The target is a CopM family metallochaperone from Pseudomonadota.

Target sequence: MIRQTLAILLLIGGTASAQMAPMNHAVPTPGGENASTAGYKQAMQGMMKGMDVPYTGDADHDFVMGMLPHHQGAVDMARVELQYGHDLALRKLARDIIASQTKEQAFMRRWLERHKTP

Starting antibody Fv, numbered sequentially along each chain: VH: QVQLVQSGGGVVQPRRSLRLSCAASGFTFRDHAMHWVRQAPGKGLEWVAVIWVSPEDKYYADSVKGRFTVSRDNSKNTLYLQMNSLRAEDTSVYYCARLTLAYAGGSVLPHPFDTWGQGTLVTVSS VL: QPVLTQPPSASGSPGQRVTISCSGSSSNIGILIFNWYQQLPGTAPKLLIYSDNNRPSGVPDRFSGSKSGTSASLAISGLQSEDEAVYYCAAMEDSLLEEVVFGGGTKLTVL

Here is the predicted structure of the unmutated complex.
């Protein structure tokens, strides 16, 4: 079905699940899971939820509807890097990612506004 | 319980110096960017400075650049503002505030100034 | 740096809906993230709305925020006497997440 990208994201995101082990929901993580790991997991989950929409069969529309949440995931991850990261080069990369991808999201949102269904 | 407790204000003469302190408790201080915001009597809020978890990553408002220095001591969970070459227009209540992230609506969102200190009055007069 | 313009005052009667505007004006502005703060007399500001339209825990749902381009709006429905305060919009560029600009504040009077 169309939501095989969710299954692919779960497989790609399996490192996060493997990092947290199958029992992380049932076991408290006192002092265990640091805040950056929680942030990266949140970004992955948000992206997967946002991409869980049916395809229309219009390639342009479906590109925009998929790329908007994909870019949001990258922006969210960059925000986590800026919050917790110490490496100045990676922090600069994170700022550049936010700048470029939020502009692309703005373009895609304007495209949707101009191409609303009647 | 998240708290920011401020100290170090007072009355000083122009061109003198003063250091403000903001002691944090109830959260992992070293994991948060910290801000200073000021408010002149009867006026609005003015952003002053930020220091990030990477402490060389600092930014200042143009009005204080070259005169003010923000710093942090993570071993004491304390944020500082060193104010040099003070002017009458620096008279304000100074607030410290933290930046964090919120996980809402399936996103990682900036959550600026979810917690504020109580404010410290600095009066610069001759 | 963007300039955020708010009306200096607003008013309403109990139960009414009041909207406070926040207009940004600068050609060098990237994508803005808007926040709203309430300041009661003699107290520190309190966060009401973050990231354009999100309420922190404990903020009643009668407070709502919205964004259109470089402008933001705070709406207060079911106005109550305790809502009498000064309201500040604030903005930061998403890509920088370092500098914050405040509007001039709107003094809300509940009649």
């Amino acid at each position: 079905m169309i939501r095989q990208t969710l299954a692919i994201l779960l497989l790609i995101g399996g490192t996060a699940s493997a990092q947290m082990a199958p029992m992380n929901h049932a076991v408290p993580t006192p002092g265990g899971e640091n805040a950056s790991t929680a942030g990266y997991k949140q970004a992955m989950q948000g992206m997967m939820k946002g991409m869980d929409v049916p395809y229309t069969g219009d390639a342009d529309h479906d590109f925009v509807m998929g790329m908007l949440p994909h870019h949001q995931g990258a922006v969210d991850m960059a925000r986590v890097e800026l919050q917790y990261g110490h490496d100045l080069a990676l922090r600069k990369l994170a700022r550049d990612i936010i700048a470029s991808q939020t502009k692309e999201q703005a373009f895609m949102r304007r495209w949707l506004e101009r191409h609303k269904t009647p | 319980q998240v708290q920011l407790v401020q100290s170090g204000g007072g009355v000083v003469q122009p061109r003198r110096s003063l250091r403000l302190s903001c002691a944090a408790s109830g959260f992992t201080f070293r994991d948060h960017a910290m801000h200073w915001v000021r408010q002149a009597p009867g006026k609005g809020l003015e952003w002053v400075a930020v220091i990030w978890v990477s402490p060389e990553d600092k930014y200042y408002a143009d009005s204080v650049k070259g005169r003010f220095t923000v710093s942090r001591d993570n071993s004491k969970n304390t944020l500082y503002l060193q104010m040099n070459s003070l002017r009458a227009e620096d008279t304000s209540v100074y607030y410290c505030a933290r930046l964090t992230l919120a996980y809402a609506g399936g996103s990682v969102l900036p959550h600026p100034f979810d917690t504020w200190g109580q404010g410290t009055l600095v009066t610069v007069s001759s | 740096q963007p300039v955020l313009t708010q009306p200096p005052s607003a008013s309403g009667s109990p139960g009414q809906r009041v909207t406070i505007s926040c207009s940004g004006s600068s050609s060098n502005i990237g994508i803005l993230i808007f926040n709203w703060y309430q300041q009661l007399p003699g107290t520190a500001p309190k966060l009401l709305i973050y990231s354009d339209n999100n309420r922190p825990s404990g903020v009643p749902d009668r407070f709502s925020g919205s964004k259109s381009g470089t402008s933001a709006s705070l709406a207060i429905s079911g106005l109550q006497s305790e809502d009498e305060a000064v309201y500040y919009c604030a903005a930061m560029e998403d890509s920088l997440l370092e500098e914050v600009v405040f509007g001039g504040g709107t003094k809300l009077t509940v009649l």

All structures and effects described here are predictions from a structural model, plausible but not verified by experiment.

## Mutant 1

For this binder, heavy-chain D31Q/Y59W/L109P is predicted to hinder binding severely. In the template, the best design so far, D31 hydrogen-bonds through its backbone to target Q83 and rests against Y84, while the other two positions only graze the target. The mutant cannot be placed reliably, so its contacts offer no explanation. Proline might distort CDR-H3, but no mutation is isolated.

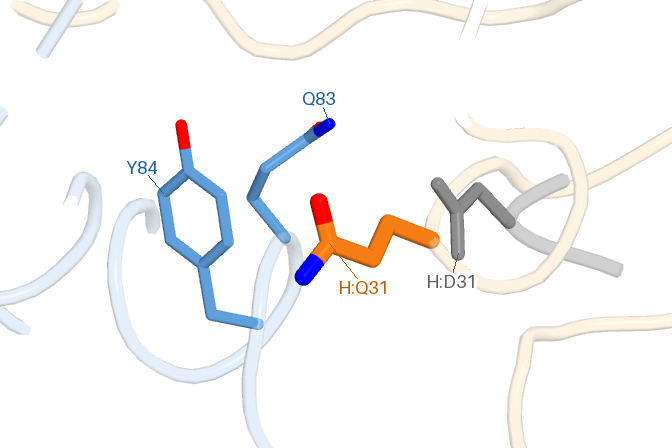
Heavy-chain D31Q beside target Q83 and Y84, with the old side chain gray, the new one orange and target residues blue. Throughout, dashed lines are the polar contacts of just the one model drawn; the text follows the consensus of the predictions, so the two can differ.

## Mutant 2

Given light-chain N28D/L96K, the mutant is expected to roughly equal the template in binding. Position 28 in CDR-L1 has no lasting target contact, and position 96 in CDR-L3 only brushes target R95 as either residue. Both new charges probably lie too far out to matter.

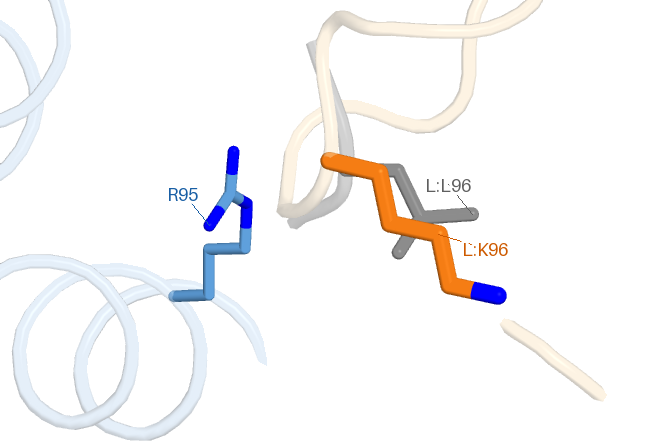
Light-chain L96K beside target R95.

## Mutant 3

There is reason to expect that heavy-chain D31E makes binding neither stronger nor weaker. Glutamate keeps this CDR-H1 position's backbone hydrogen bond to target Q83 and its packing on Y84, as suits a conservative exchange. Heavy-chain V53 loses contact with target H86 at no evident cost.

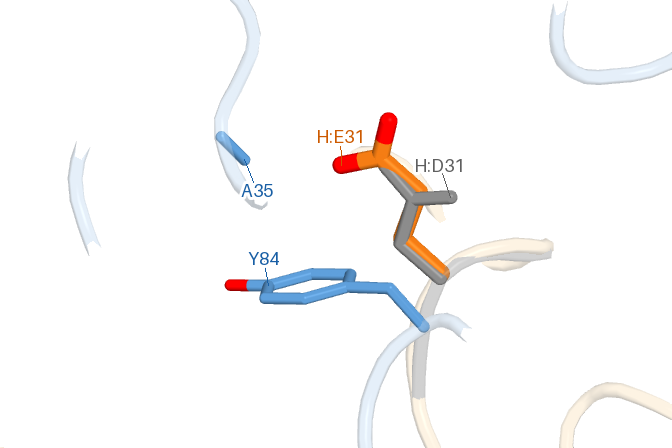
Heavy-chain D31E with target A35 and Y84, the old binder superimposed on the new pose.

## Mutant 4

Heavy-chain Y59W/L99W is predicted to help binding, and this mutant becomes the template. Before and after, position 59 in CDR-H2 only skims target R95, and position 99 in CDR-H3 skims target Q83. The contacts do not explain the gain, although the larger rings might support the binding loops.

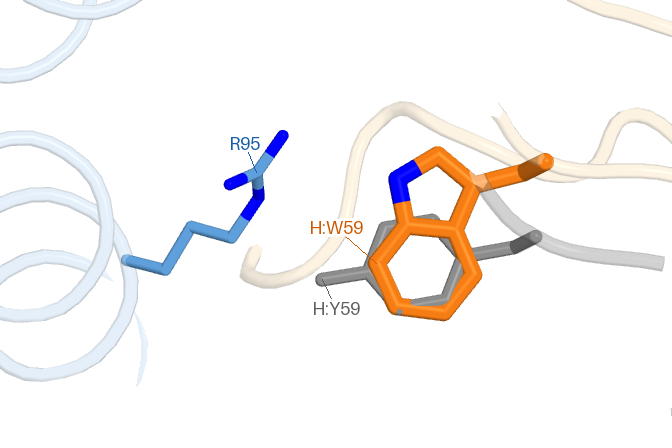
Heavy-chain Y59W next to target R95.

## Mutant 5

With heavy-chain W52E and light-chain S95F, binding is expected to fall short of the template's. W52 lies against target L82 and R91, whereas glutamate trades that packing for a salt bridge to R91, perhaps a poor substitute for a broad aromatic surface. F95 retains serine's contacts with target I98 and A99, but the pose shifts and light-chain D94 loses its salt bridge to target R79.

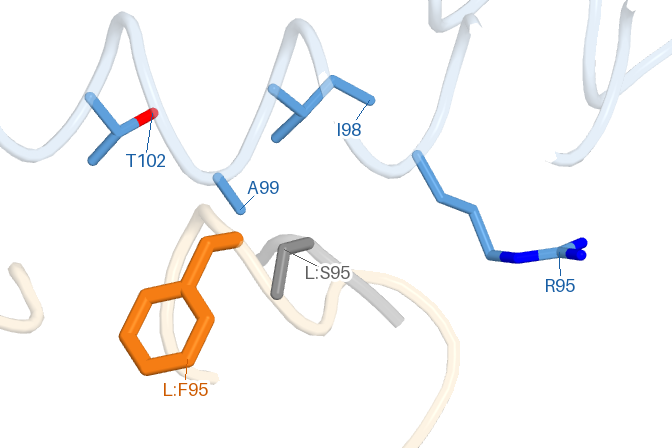
Light-chain S95F among target R95, I98, A99 and T102.

## Mutant 6

There is reason to expect weaker binding from heavy-chain W52R/P55R/D57F. Within CDR-H2, R52 hydrogen-bonds to the backbone of target L82 but brings positive charge near R91. F57 packs against target R91, giving up aspartate's salt bridges to R91 and R95, while position 55 remains unengaged. The loop probably now matches this basic patch poorly.

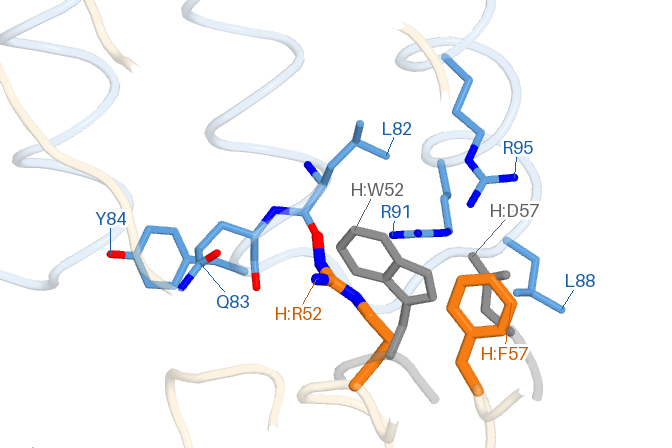
Heavy-chain W52R/D57F with target residues including L82, R91 and R95.

## Mutant 7

Heavy-chain G106L/P110R is predicted to hinder binding greatly. In the template's CDR-H3, G106 lightly touches target Q42, G46 and D76, and P110 rests on target R79. No dependable pose emerges for the mutant, leaving crowding by leucine, repulsion between arginines and altered loop shape as conjectures.

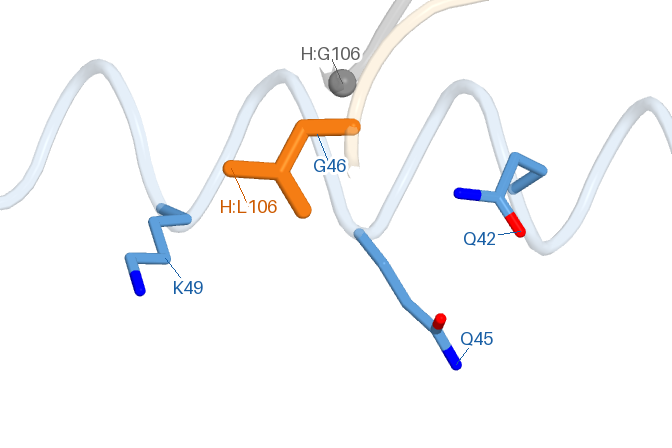
Heavy-chain G106L near target Q42, Q45, G46 and K49.

## Mutant 8

Given heavy-chain Y103I and light-chain L96I, the mutant is expected to bind less well than the template. Y103 spans target G39 and Q42, but isoleucine reaches only Q42. The pose moves, and heavy-chain V108 loses target V80. Since light-chain position 96 keeps the template's backbone hydrogen bond to target R95, the missing ring is the likelier cause.

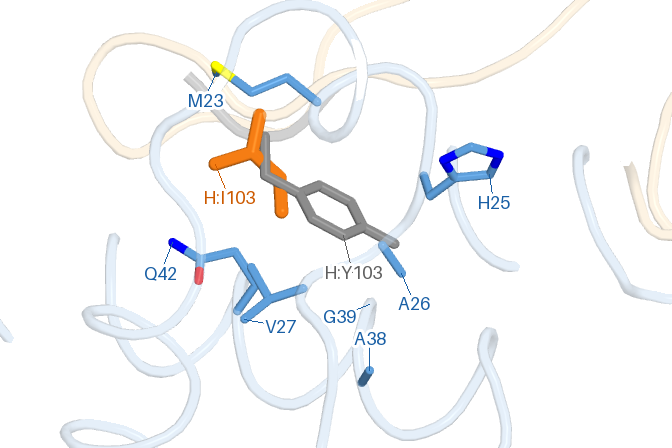
Heavy-chain Y103I with target residues including A38, G39 and Q42.

## Mutant 9

Heavy-chain G106T with light-chain S95L can be expected to weaken binding. T106 settles against target G46, while L95 keeps target A99 and exchanges I98 for K103. The binder shifts, separating heavy-chain V108 from target V80 and light-chain D94 from target R79 and I98. Added bulk at either site may be responsible.

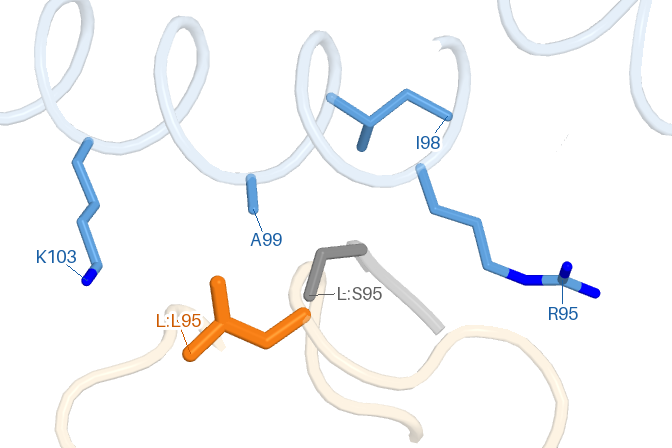
Light-chain S95L among target R95, I98, A99 and K103.

## Mutant 10

For this binder, heavy-chain R30K/L109I with light-chain S95D is predicted to be binding-neutral. Position 30 remains unengaged, I109 loses a faint contact with target R79, and D95 keeps target A99 but not I98. In the shifted pose, new packing by heavy-chain W59, W99 and Y103 may offset the losses. The bridge from light-chain D94 to target R79 breaks again, suggesting that it is dispensable.

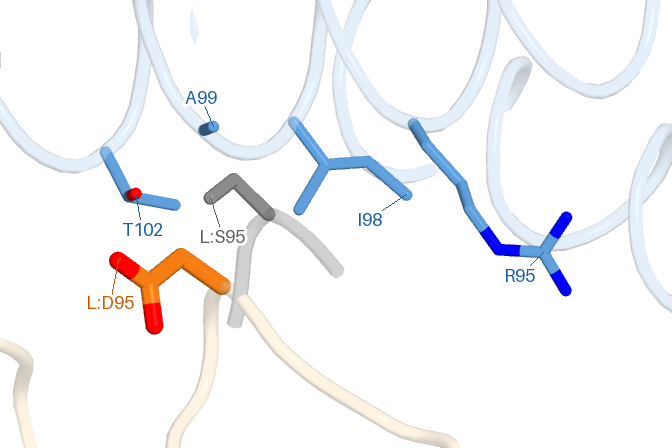
Light-chain S95D among target R95, I98, A99 and T102.

## Mutant 11

Given light-chain L96M, binding is expected to be on a par with the template's. The backbone hydrogen bond to target R95 disappears, as does packing between light-chain S95 and target I98. Neither contact seems to contribute much.

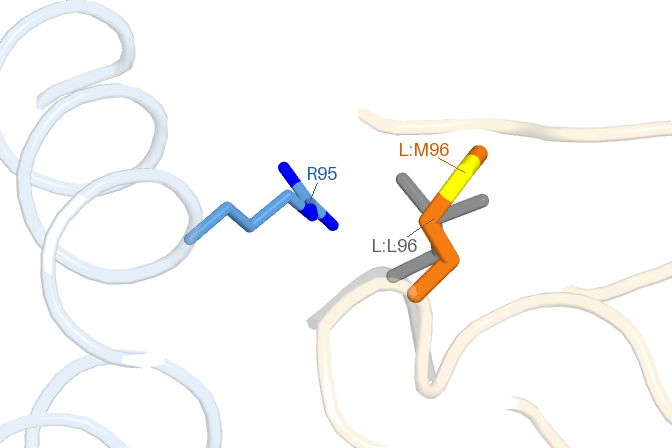
Light-chain L96M beside target R95.

## Mutant 12

There is reason to expect that light-chain I31M/L96S/E99T strengthens binding, and all three mutations are carried forward. Position 31 trades packing on target T102 for a glancing contact with A106. S96 keeps the backbone hydrogen bond to target R95, and position 99 has no steady partner before or after. These contacts leave the improvement unexplained.

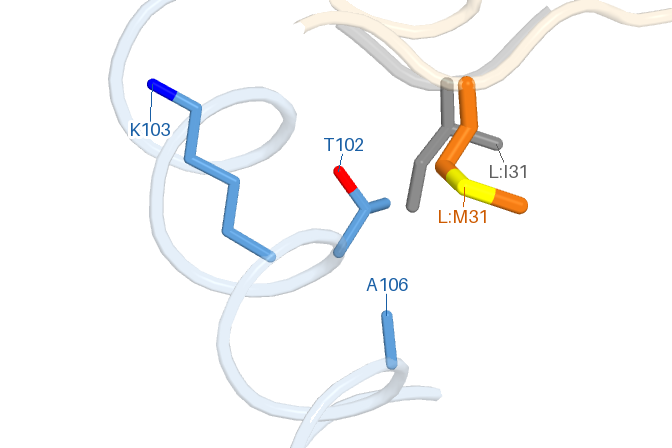
Light-chain I31M near target T102, K103 and A106.

## Mutant 13

Heavy-chain S107F/V108N with light-chain S95W is predicted to hinder binding. F107 gains packing on target Q72, and W95 on target I98. N108 adds hydrogen bonds to the target backbone at G39 and D76 but surrenders valine's packing on Q42, A43 and V80. That partly nonpolar surface may prefer valine, though the two new aromatic residues could also contribute.

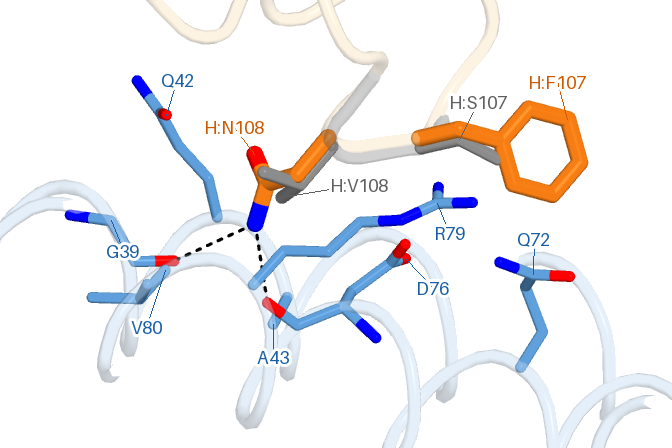
Heavy-chain S107F/V108N with target residues including Q42, Q72, D76 and V80.

## Mutant 14

Given heavy-chain A104V and light-chain E98D, the mutant is expected to surpass the template in binding, and so replaces it. V104 just reaches target Q42, where alanine had no steady contact, and heavy-chain S107 gains a backbone hydrogen bond to the same residue. The shorter D98 loses packing on target R95 but preserves the salt bridge. CDR-H3 may be better seated, although neither mutation can be credited alone.

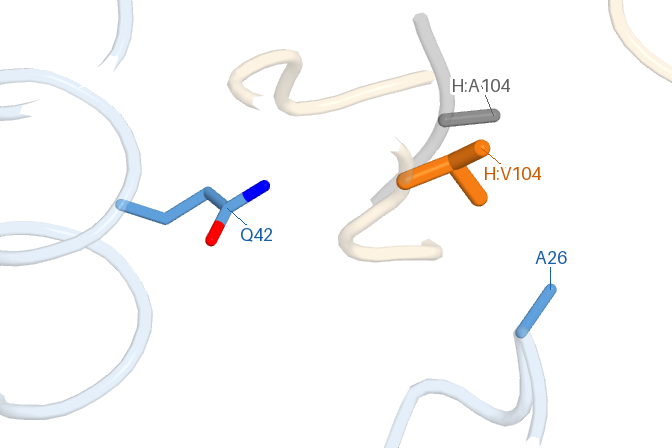
Heavy-chain A104V near target A26 and Q42.

## Mutant 15

Stronger binding can be expected from heavy-chain S107R, which joins the template. In place of serine's backbone hydrogen bond to target Q42, arginine lies along target Q72 and forms a salt bridge with D76. These gains apparently outweigh both the nearby positive charge of target R79 and some lost packing by heavy-chain L101 and V108.

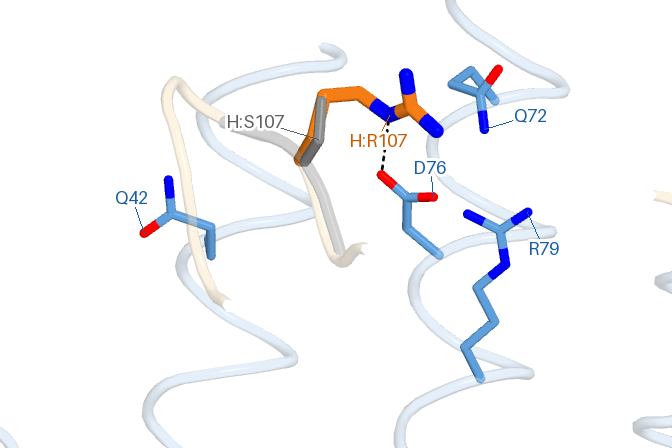
Heavy-chain S107R among target Q42, Q72, D76 and R79.

## Mutant 16

For this binder, light-chain L97F is predicted to be binding-neutral, and the template stands. Leucine already rests on target R79, and phenylalanine extends the contact to L82 without evident benefit.

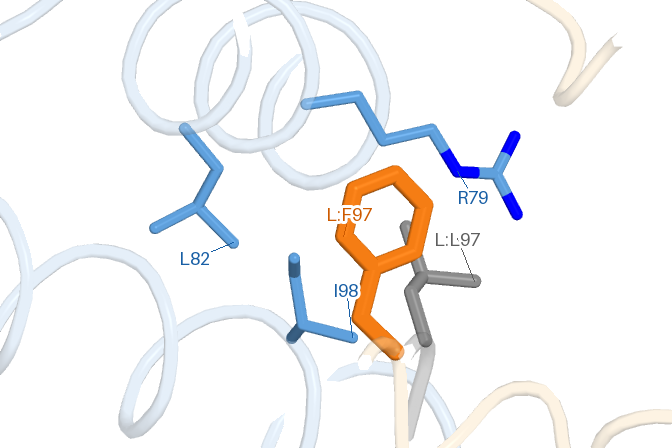
Light-chain L97F near target R79, L82 and I98.

## The resulting design and the target's preferences

The best design is mutant 15, predicted to bind far better than the starting antibody. It carries heavy-chain Y59W/L99W/A104V/S107R and light-chain I31M/L96S/E98D/E99T.

Final sequence: VH: QVQLVQSGGGVVQPRRSLRLSCAASGFTFRDHAMHWVRQAPGKGLEWVAVIWVSPEDKWYADSVKGRFTVSRDNSKNTLYLQMNSLRAEDTSVYYCARWTLAYVGGRVLPHPFDTWGQGTLVTVSS VL: QPVLTQPPSASGSPGQRVTISCSGSSSNIGMLIFNWYQQLPGTAPKLLIYSDNNRPSGVPDRFSGSKSGTSASLAISGLQSEDEAVYYCAAMEDSSLDTVVFGGGTKLTVL

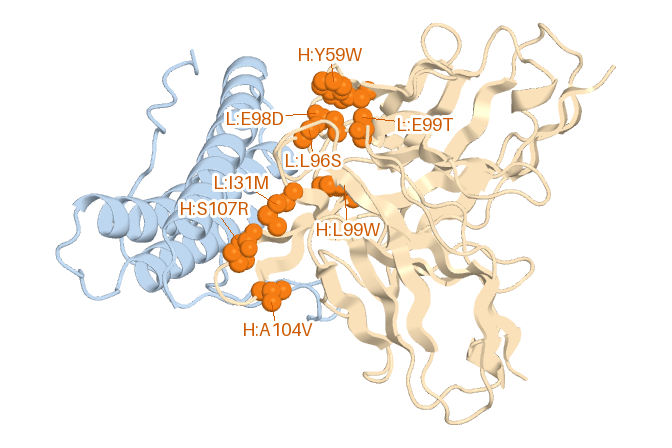
The final complex, with the target pale blue, the binder pale orange and side chains that differ from the start as orange spheres.

The predictions favor an interface carried mainly by the heavy chain. In CDR-H3, they favor an aromatic residue at 103 against target G39 and Q42, and a compact nonpolar residue at 108 whose backbone bonds to target D76 and R79. Heavy-chain L101 and P110 supply further packing on target R79. Arginine at heavy-chain 107, paired with target D76, is the only gain traced to a single mutation.

Around target R91 and R95, the preferred partners are acidic residues at heavy-chain 57 and light-chain 98, with heavy-chain W52 covering target L82 and R91. Heavy-chain D31 and V53 hold the neighboring target Q83 and Y84, and glutamate serves about equally at 31.

The predictions disfavor charge at heavy-chain 52, loss of the acid at 57 or the ring at 103, and a polar residue at 108. They also caution against replacing heavy-chain G106 or P110, introducing proline at 109, or placing a bulky hydrophobic residue at light-chain 95. Each of these cautions is an inference from mutants carrying several changes.